Student: What surface does this antibody Fv cover on its target, a NIPSNAP protein from Bacteroidota?

Target: MKNIKKGIIEIRTYHLKENSGKLFHKIINEKSIPMHKRWNICVLAYGNSITDQDSYFLVRHYQNIEEKKISQDSFYGSDEWKLGPRESIISFIENSIDIVIPFNKEIKTILINLNIK

Starting Fv, numbered sequentially along each chain: VH: DVQLQESGPSLVKPSQTLSLTCSVTGDSMRSDFNSWIRKFPGNRLEYMGFVLKDGGTFYNPSLKSRISITRDTSKNQYYLDLNSVTTEDTATYYCANNEPEYWGQGTLVTVSA VL: DIVLTQSPATLSVTPGNSVSLSCRASQSVSFDLHWYQQKSHESPRLLIKYLIFLLSGIPSRFSGSGSGTDFTLSINSVETEDFGMYFCQQAETLHRTFGGGTKLEIK

The two are predicted to dock like this:
């Protein structure tokens, strides 16, 4: 068993510096997403808001709140993050807001399909 | 906003250690790269290295083990020590932060017998 | 080490004309390319970060472009305050490196 059928979904949104949204997306896609994959962090969806290119979302799946904390403390506290993607990413973030909701299989499927490139 | 100011000697003799201090005011949450950069005569810039807020460092390989960059968070300062200087180390030394977005005013250090 | 080659070394221009300054990297630096201006007796000033992002307070006549290994700083309608040195800098590697600079001077 695994808790893949249960868990939580974190919806993180960023408000970005004016006119940085396209550059930010390239940075996320080329630097942050590959690191999430190397760290086995499940990213369900990410991208710019369709109504405001300077608003950005990142949606991740975790087994529970404790795993989320441990995973993020490890990921964001790592030398790989601090010496790699961190500076380019935080350079454009003005603020962020996180919302955590219960896992839902239908939401997961819809969100993964949003990332079809 | 972050403001940086270098202090230290303007004249150092060959074989001595060059020691500089960077005083920082107005810290920033995203400001993690506390660096030293120097400009040689002839307008060549060299990135010397950095220290992170958590104490992690990186040094330019050409400076090998001559360089040390340290910080004192209680004083909001960080430091450059460059050992065994020669006349080739004559340069304007800047402390800098971030990309760097923020630069000190620079201090000319002359290495001369 | 990543070598950044800036050309031309000196660029003479009449105010009001537009110019382009070149920076070429020995290997890809992705998006980690910044542009600085340094006037006589001043510290470097960051103009553009991550290829294209213009810092607050920098005039809109400045712009950046390029990708991978080939980068350009453009100044539309050069003003007298724009004369000085221009440097590119990469941060793709921990060993950050600068280009040799382009001197922009009055023709």
């Amino acid at each position: 068993m695994k808790n893949i059928k249960k868990g939580i979904i974190e919806i993180r949104t960023y408000h970005l510096k004016e006119n940085s949204g396209k550059l930010f997306h390239k940075i996320i896609n080329e630097k942050s997403i590959p690191m999430h994959k190397r760290w086995n962090i499940c990213v369900l969806a990410y991208g710019n808001s369709i109504t405001d290119q300077d608003s950005y979302f990142l949606v991740r799946h975790y087994q529970n709140i404790e795993e989320k904390k441990i995973s993020q403390d490890s990921f964001y506290g790592s030398d790989e993050w601090k010496l790699g993607p961190r500076e380019s990413i935080i350079s454009f973030i003005e603020n962020s807001i996180d919302i955590v909701i219960p896992f839902n299989k239908e939401i997961k499927t819809i969100l993964i399909n949003l990332n079809i490139k | 906003d972050v403001q940086l100011q270098e202090s230290g000697p303007s004249l150092v003799k060959p074989s001595q250690t060059l020691s500089l201090t960077c005083s920082v005011t107005g810290d920033s949450m995203r400001s993690d790269f506390n660096s030293w950069i120097r400009k040689f005569p002839g307008n060549r810039l060299e990135y010397m290295g950095f220290v992170l807020k958590d104490g992690g460092t990186f040094y330019n390989p050409s400076l090998k083990s001559r360089i040390s960059i340290t910080r004192d968070t209680s004083k909001n300062q960080y430091y450059l020590d460059l050992n065994s200087v020669t006349t080739e180390d004559t340069a304007t030394y800047y402390c800098a932060n971030n990309e760097p977005e923020y630069w000190g005013q620079g201090t000319l250090v002359t290495v001369s017998a | 080490d990543i070598v950044l080659t800036q050309s031309p070394a000196t660029l003479s221009v009449t105010p009001g004309n537009s110019v382009s300054l070149s920076c070429r990297a020995s290997q890809s630096v992705s998006f980690d390319l910044h542009w600085y201006q340094q006037k006589s007796h001043e510290s470097p000033r960051l103009l553009i970060k991550y290829l294209i992002f213009l810092l607050s307070g920098i005039p809109s006549r400045f712009s950046g472009s390029g990708s991978g290994t080939d980068f350009t700083l453009s100044i539309n309608s050069v003003e007298t305050e724009d004369f000085g040195m221009y440097f590119c800098q990469q941060a793709e590697t921990l060993h950050r490196t600068f280009g040799g600079g382009t001197k922009l001077e009055i023709k």

Tutor: A mostly helical patch, where the target's hydrophobic Leu83, Ile90 and Phe92 lie among charged residues such as Lys31, Lys82 and Glu87. All structures and binding effects here are computed, not measured. Each step mutates the parent, the best design so far.

Student: What happens with heavy-chain D54N plus light-chain S30N and F31Y?

Tutor: Heavy-chain Asp54 salt-bridges to the target's Lys82, near Asp79. Light-chain Ser30 grazes the target's Glu30 and Lys31, while Phe31 rests on Lys26 and Glu30. The variant scores far below the parent, with no reliable binding mode. No single mutation can be blamed.

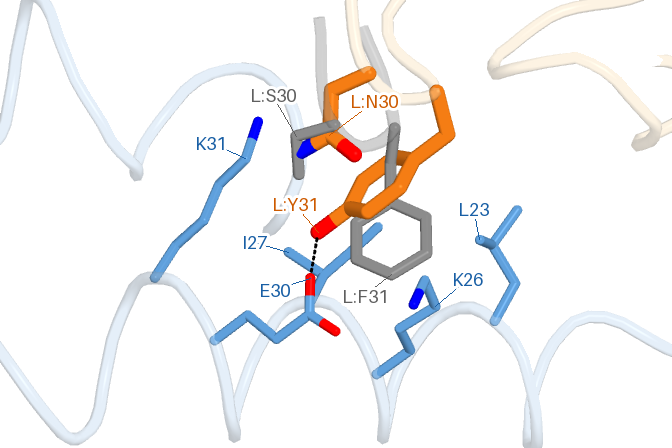
Light-chain F31Y and S30N near target Lys26, Glu30 and Lys31, with old side chains gray, new ones orange and target residues blue. These views use one predicted model apiece and draw its polar contacts as dashes; the text counts only contacts that most of the models share.

Student: And light-chain F31D alone?

Tutor: Replacing that ring on Lys26 and Glu30 scores far below the parent and leaves the pose uncertain. Aspartate probably sacrifices nonpolar packing and may repel the target's Glu30.

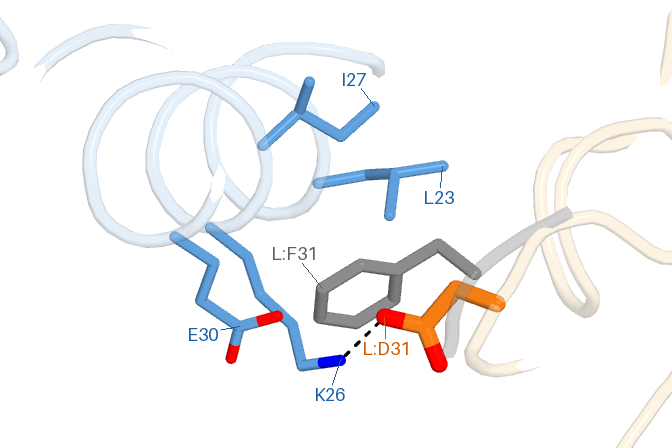
Light-chain F31D near target Lys26 and Glu30.

Student: How about heavy-chain D32G with light-chain F31L and Y50R?

Tutor: Besides Phe31, these replace heavy-chain Asp32, which brushes the target's Arg86, and light-chain Tyr50, which lies against Ser88 and Phe92 and hydrogen-bonds to Ser88's backbone. Together they score far below the parent, without dependable docking. Losing two aromatic rings is a plausible cause.

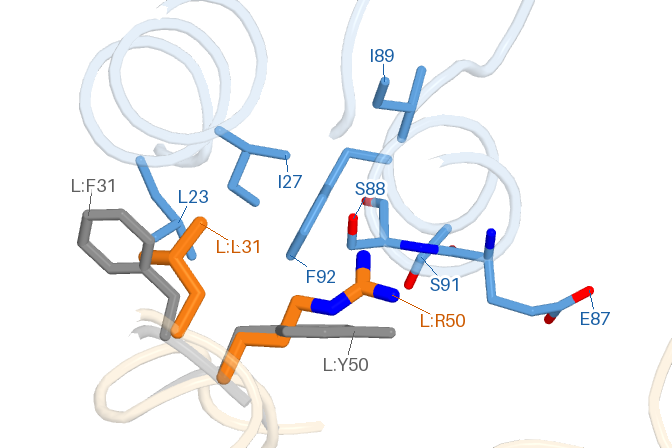
Light-chain Y50R and F31L near target Leu23, Ser88 and Phe92, with the variant laid onto the parent's pose.

Student: What does light-chain L94F do?

Tutor: Leu94 sits against the target's Leu83. Phenylalanine scores far below it, and no convincing complex emerges. Both are hydrophobic, so the rigid ring may simply fit poorly.

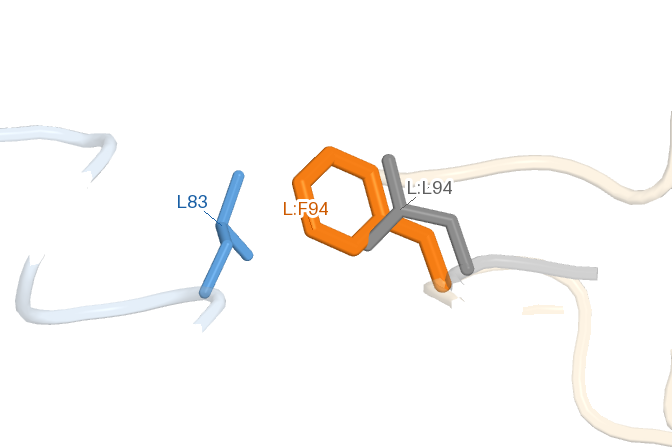
Light-chain L94F beside target Leu83.

Student: What about heavy-chain D54R with light-chain F31I and L94I?

Tutor: The old residues meet the target's Lys82, Lys26 and Glu30, and Leu83, respectively. This combination scores far below the parent, its placement unresolved. Arginine may repel Lys82, though either isoleucine could also hurt.

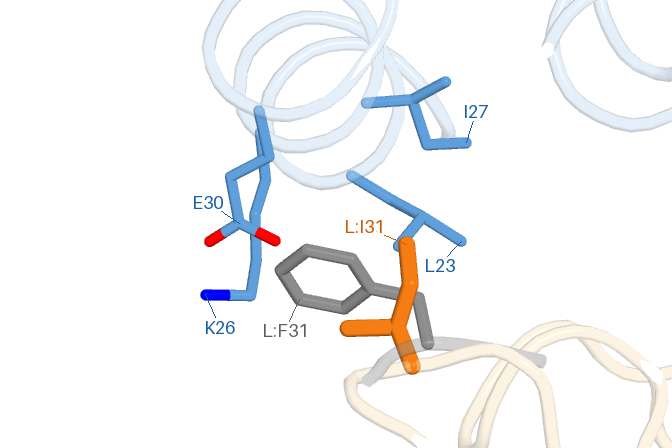
Light-chain F31I near target Lys26 and Glu30.

Student: And light-chain F53Y?

Tutor: Phe53 touches the target's Lys17, Ser20 and Phe92. Tyrosine scores above it, giving a new parent. It keeps Ser20 and Phe92, trades Lys17 for Asn19, and hydrogen-bonds to Glu18's backbone. The added hydroxyl probably helps by finding a polar partner while the ring stays packed.

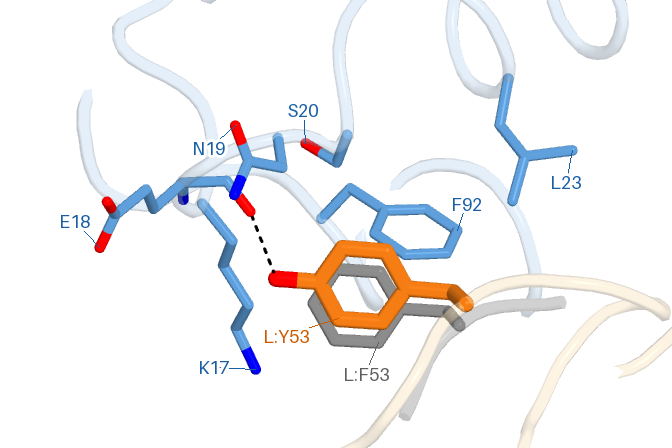
Light-chain F53Y near target Glu18, Ser20 and Phe92.

Student: What if that position changes again, with Y53D?

Tutor: Light-chain Tyr53 provides that backbone bond and covers the target's Phe92. Aspartate scores far below the parent and yields no trustworthy pose. A short, charged side chain presumably covers this hydrophobic spot badly.

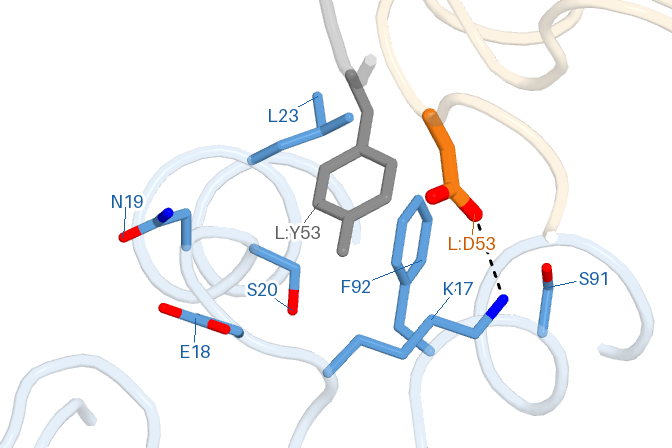
Light-chain Y53D near target Glu18 and Phe92.

Student: How does heavy-chain D32E fare?

Tutor: In this parent, Asp32 salt-bridges to the target's Arg86. The mutation scores above the parent and is kept. Glu32 lies against Lys82 and Arg86 and makes a backbone hydrogen bond to Glu87. Heavy-chain Arg30 gains hydrogen bonds with Arg86 and Ile93, and Ser31 with Glu87. The longer side chain seems to resettle the loop, outweighing its lost salt bridge and another between light-chain Arg96 and Glu87.

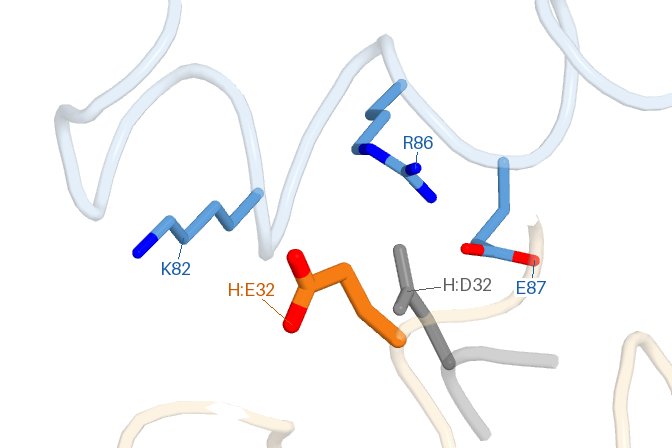
Heavy-chain D32E near target Lys82, Arg86 and Glu87.

Student: And heavy-chain D54S?

Tutor: Asp54 pairs with the target's Lys82 but sits near the like-charged Asp79. Serine scores below the parent and only skims Lys82. The salt bridge apparently outweighs the repulsion, consistent with the earlier variants carrying asparagine or arginine here.

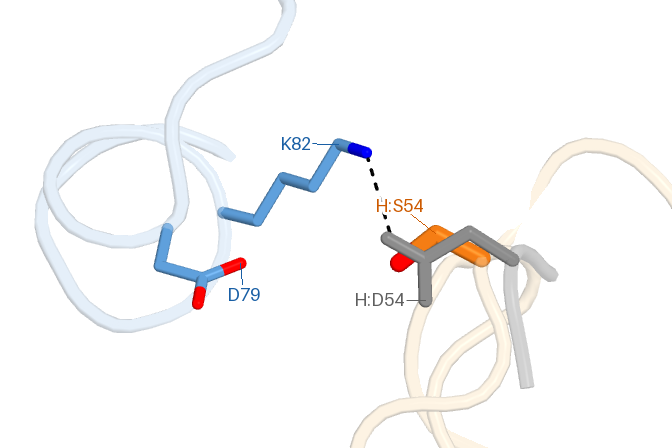
Heavy-chain D54S near target Asp79 and Lys82.

Student: What follows from heavy-chain R30K?

Tutor: Arg30 hydrogen-bonds through its backbone to the target's Arg86, and also bonds to the backbones of Ile90 and Ile93. Lysine scores below it. It makes no lasting contact, and its neighbours lose their bonds to Glu87. Arginine's multiple hydrogen-bond donors probably matter beyond its charge.

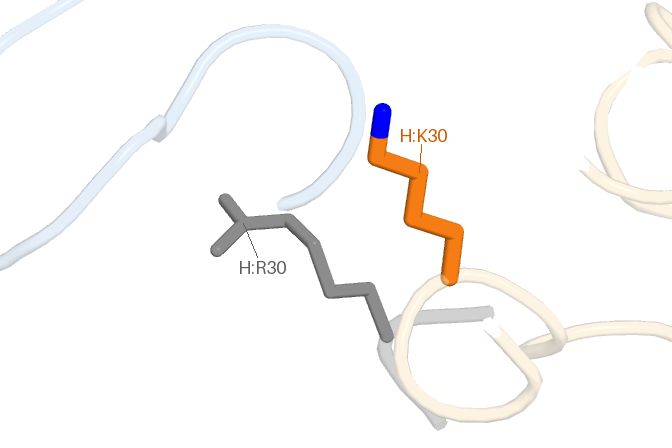
Heavy-chain R30K, with the parent laid onto the new pose and no target residue close enough to draw.

Student: What about light-chain Y50R by itself?

Tutor: Tyr50 now lies across the target's Ser88, Ser91 and Phe92, still bonding to Ser88's backbone. Arginine scores far below the parent, with no credible pose. A flexible cation likely cannot reproduce the ring's packing, so this mutation may suffice to explain the earlier combination containing it.

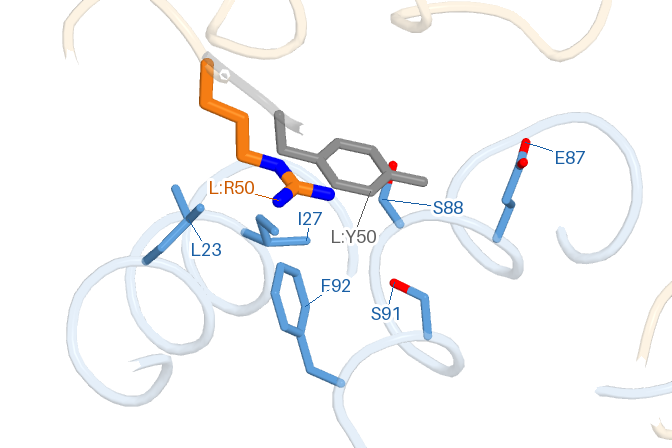
Light-chain Y50R near target Ser88, Ser91 and Phe92.

Student: And heavy-chain F50A?

Tutor: Phe50 leans on the target's Leu83. With alanine, the design scores below the parent. That contact disappears, as do heavy-chain hydrogen bonds to Glu87 and Ile90. Two salt bridges return but apparently cannot repay the lost hydrophobic cover.

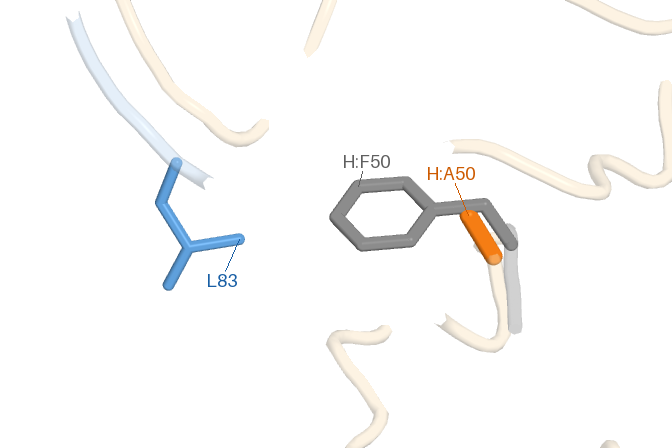
Heavy-chain F50A beside target Leu83.

Student: How do light-chain D32K, Y53F and L94I fare together?

Tutor: Light-chain Asp32 salt-bridges to the target's Lys31, Tyr53 bonds to Glu18, and Leu94 meets Leu83. The trio scores far below the parent and finds no clear binding mode. Lysine facing Lys31 may repel it, but the hydroxyl also goes and the leucine changes shape.

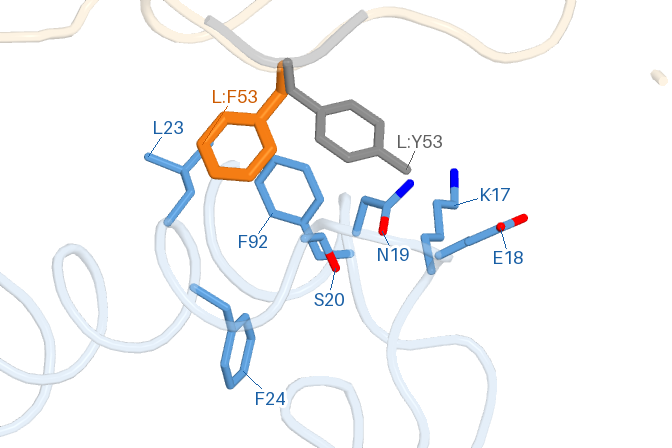
Light-chain Y53F near target Glu18 and Phe92, with the variant laid onto the parent's pose.

Student: And heavy-chain G56T with light-chain D32F and Y53L?

Tutor: Gly56 has no regular contact, while Asp32 and Tyr53 hold the target's Lys31 and Glu18 as before. This set scores above the parent and replaces it. Thr56 hydrogen-bonds to Asp79, Phe32 lies against Lys31 and Ser88, and Leu53 meets Lys17, Ser91 and Phe92. Added packing and the new bond may offset several lost polar contacts, though no mutation earns individual credit.

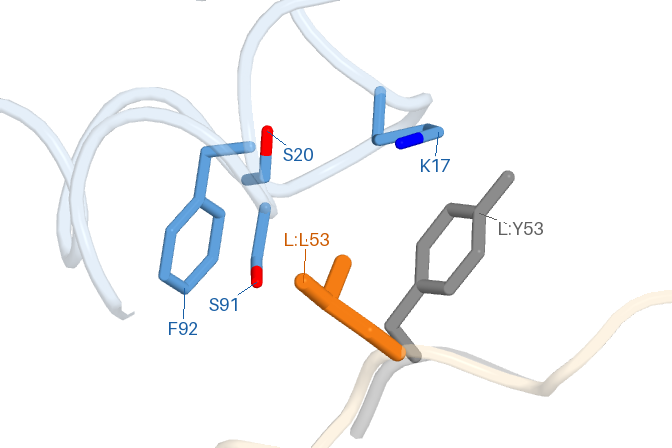
Light-chain Y53L near target Lys17, Ser91 and Phe92, with the previous parent laid onto the new pose.

Student: What does heavy-chain N98D do?

Tutor: Asn98 is marginally in contact with the target's Glu87. Aspartate scores about level with the parent, which stays. It puts like charges together, and heavy-chain Glu32 takes over the Lys82 salt bridge from Asp54. The contacts don't explain why this costs so little.

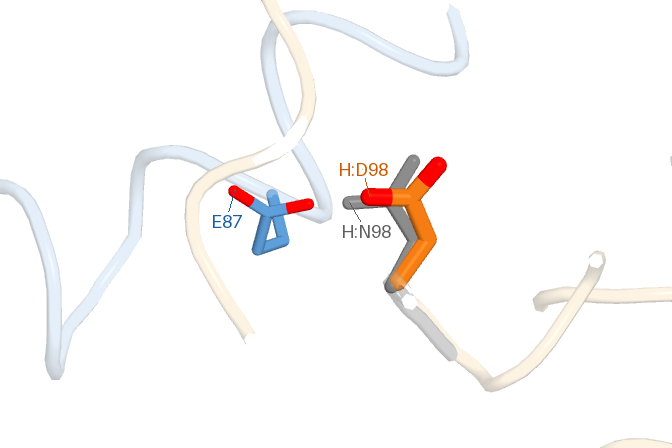
Heavy-chain N98D beside target Glu87.

Student: Which design is best overall?

Tutor: The one carrying heavy-chain D32E and G56T with light-chain D32F and F53L. It scores far above the start, with a confidently predicted interface.

Its sequence: VH: DVQLQESGPSLVKPSQTLSLTCSVTGDSMRSEFNSWIRKFPGNRLEYMGFVLKDGTTFYNPSLKSRISITRDTSKNQYYLDLNSVTTEDTATYYCANNEPEYWGQGTLVTVSA VL: DIVLTQSPATLSVTPGNSVSLSCRASQSVSFFLHWYQQKSHESPRLLIKYLILLLSGIPSRFSGSGSGTDFTLSINSVETEDFGMYFCQQAETLHRTFGGGTKLEIK

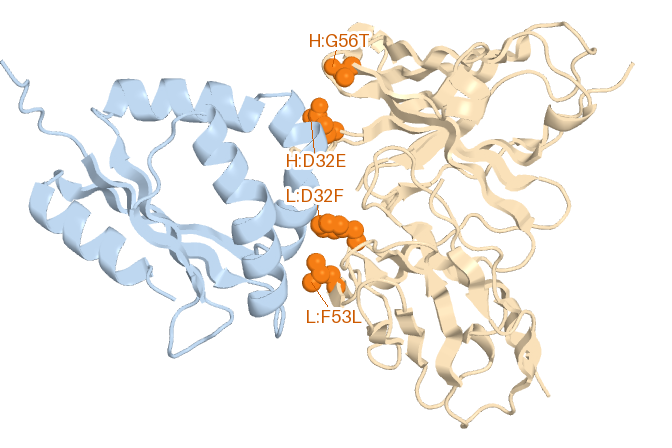
The final complex, target pale blue and binder pale orange, with side chains that differ from the start as orange spheres.

Student: So what does this target want from a binder?

Tutor: The predictions favor hydrophobic cover on two spots. Around the target's Phe92, that means light-chain Phe31, Tyr50 and an uncharged, sizeable residue at 53, such as tyrosine or leucine. On the target's Leu83, it means heavy-chain Phe50 and light-chain Leu94.

They also favor heavy-chain Arg30 bonding to the target's backbone, with Glu32 and Asp54 by Lys82. Heavy-chain Thr56 on Asp79 and light-chain Phe32 on Lys31 have support only in combination with Leu53.

They disfavor charges in place of the light-chain rings at 31, 50 and 53, phenylalanine at light-chain 94, and, on the heavy chain, shrinking Phe50, neutralizing Asp54 or swapping Arg30 for lysine.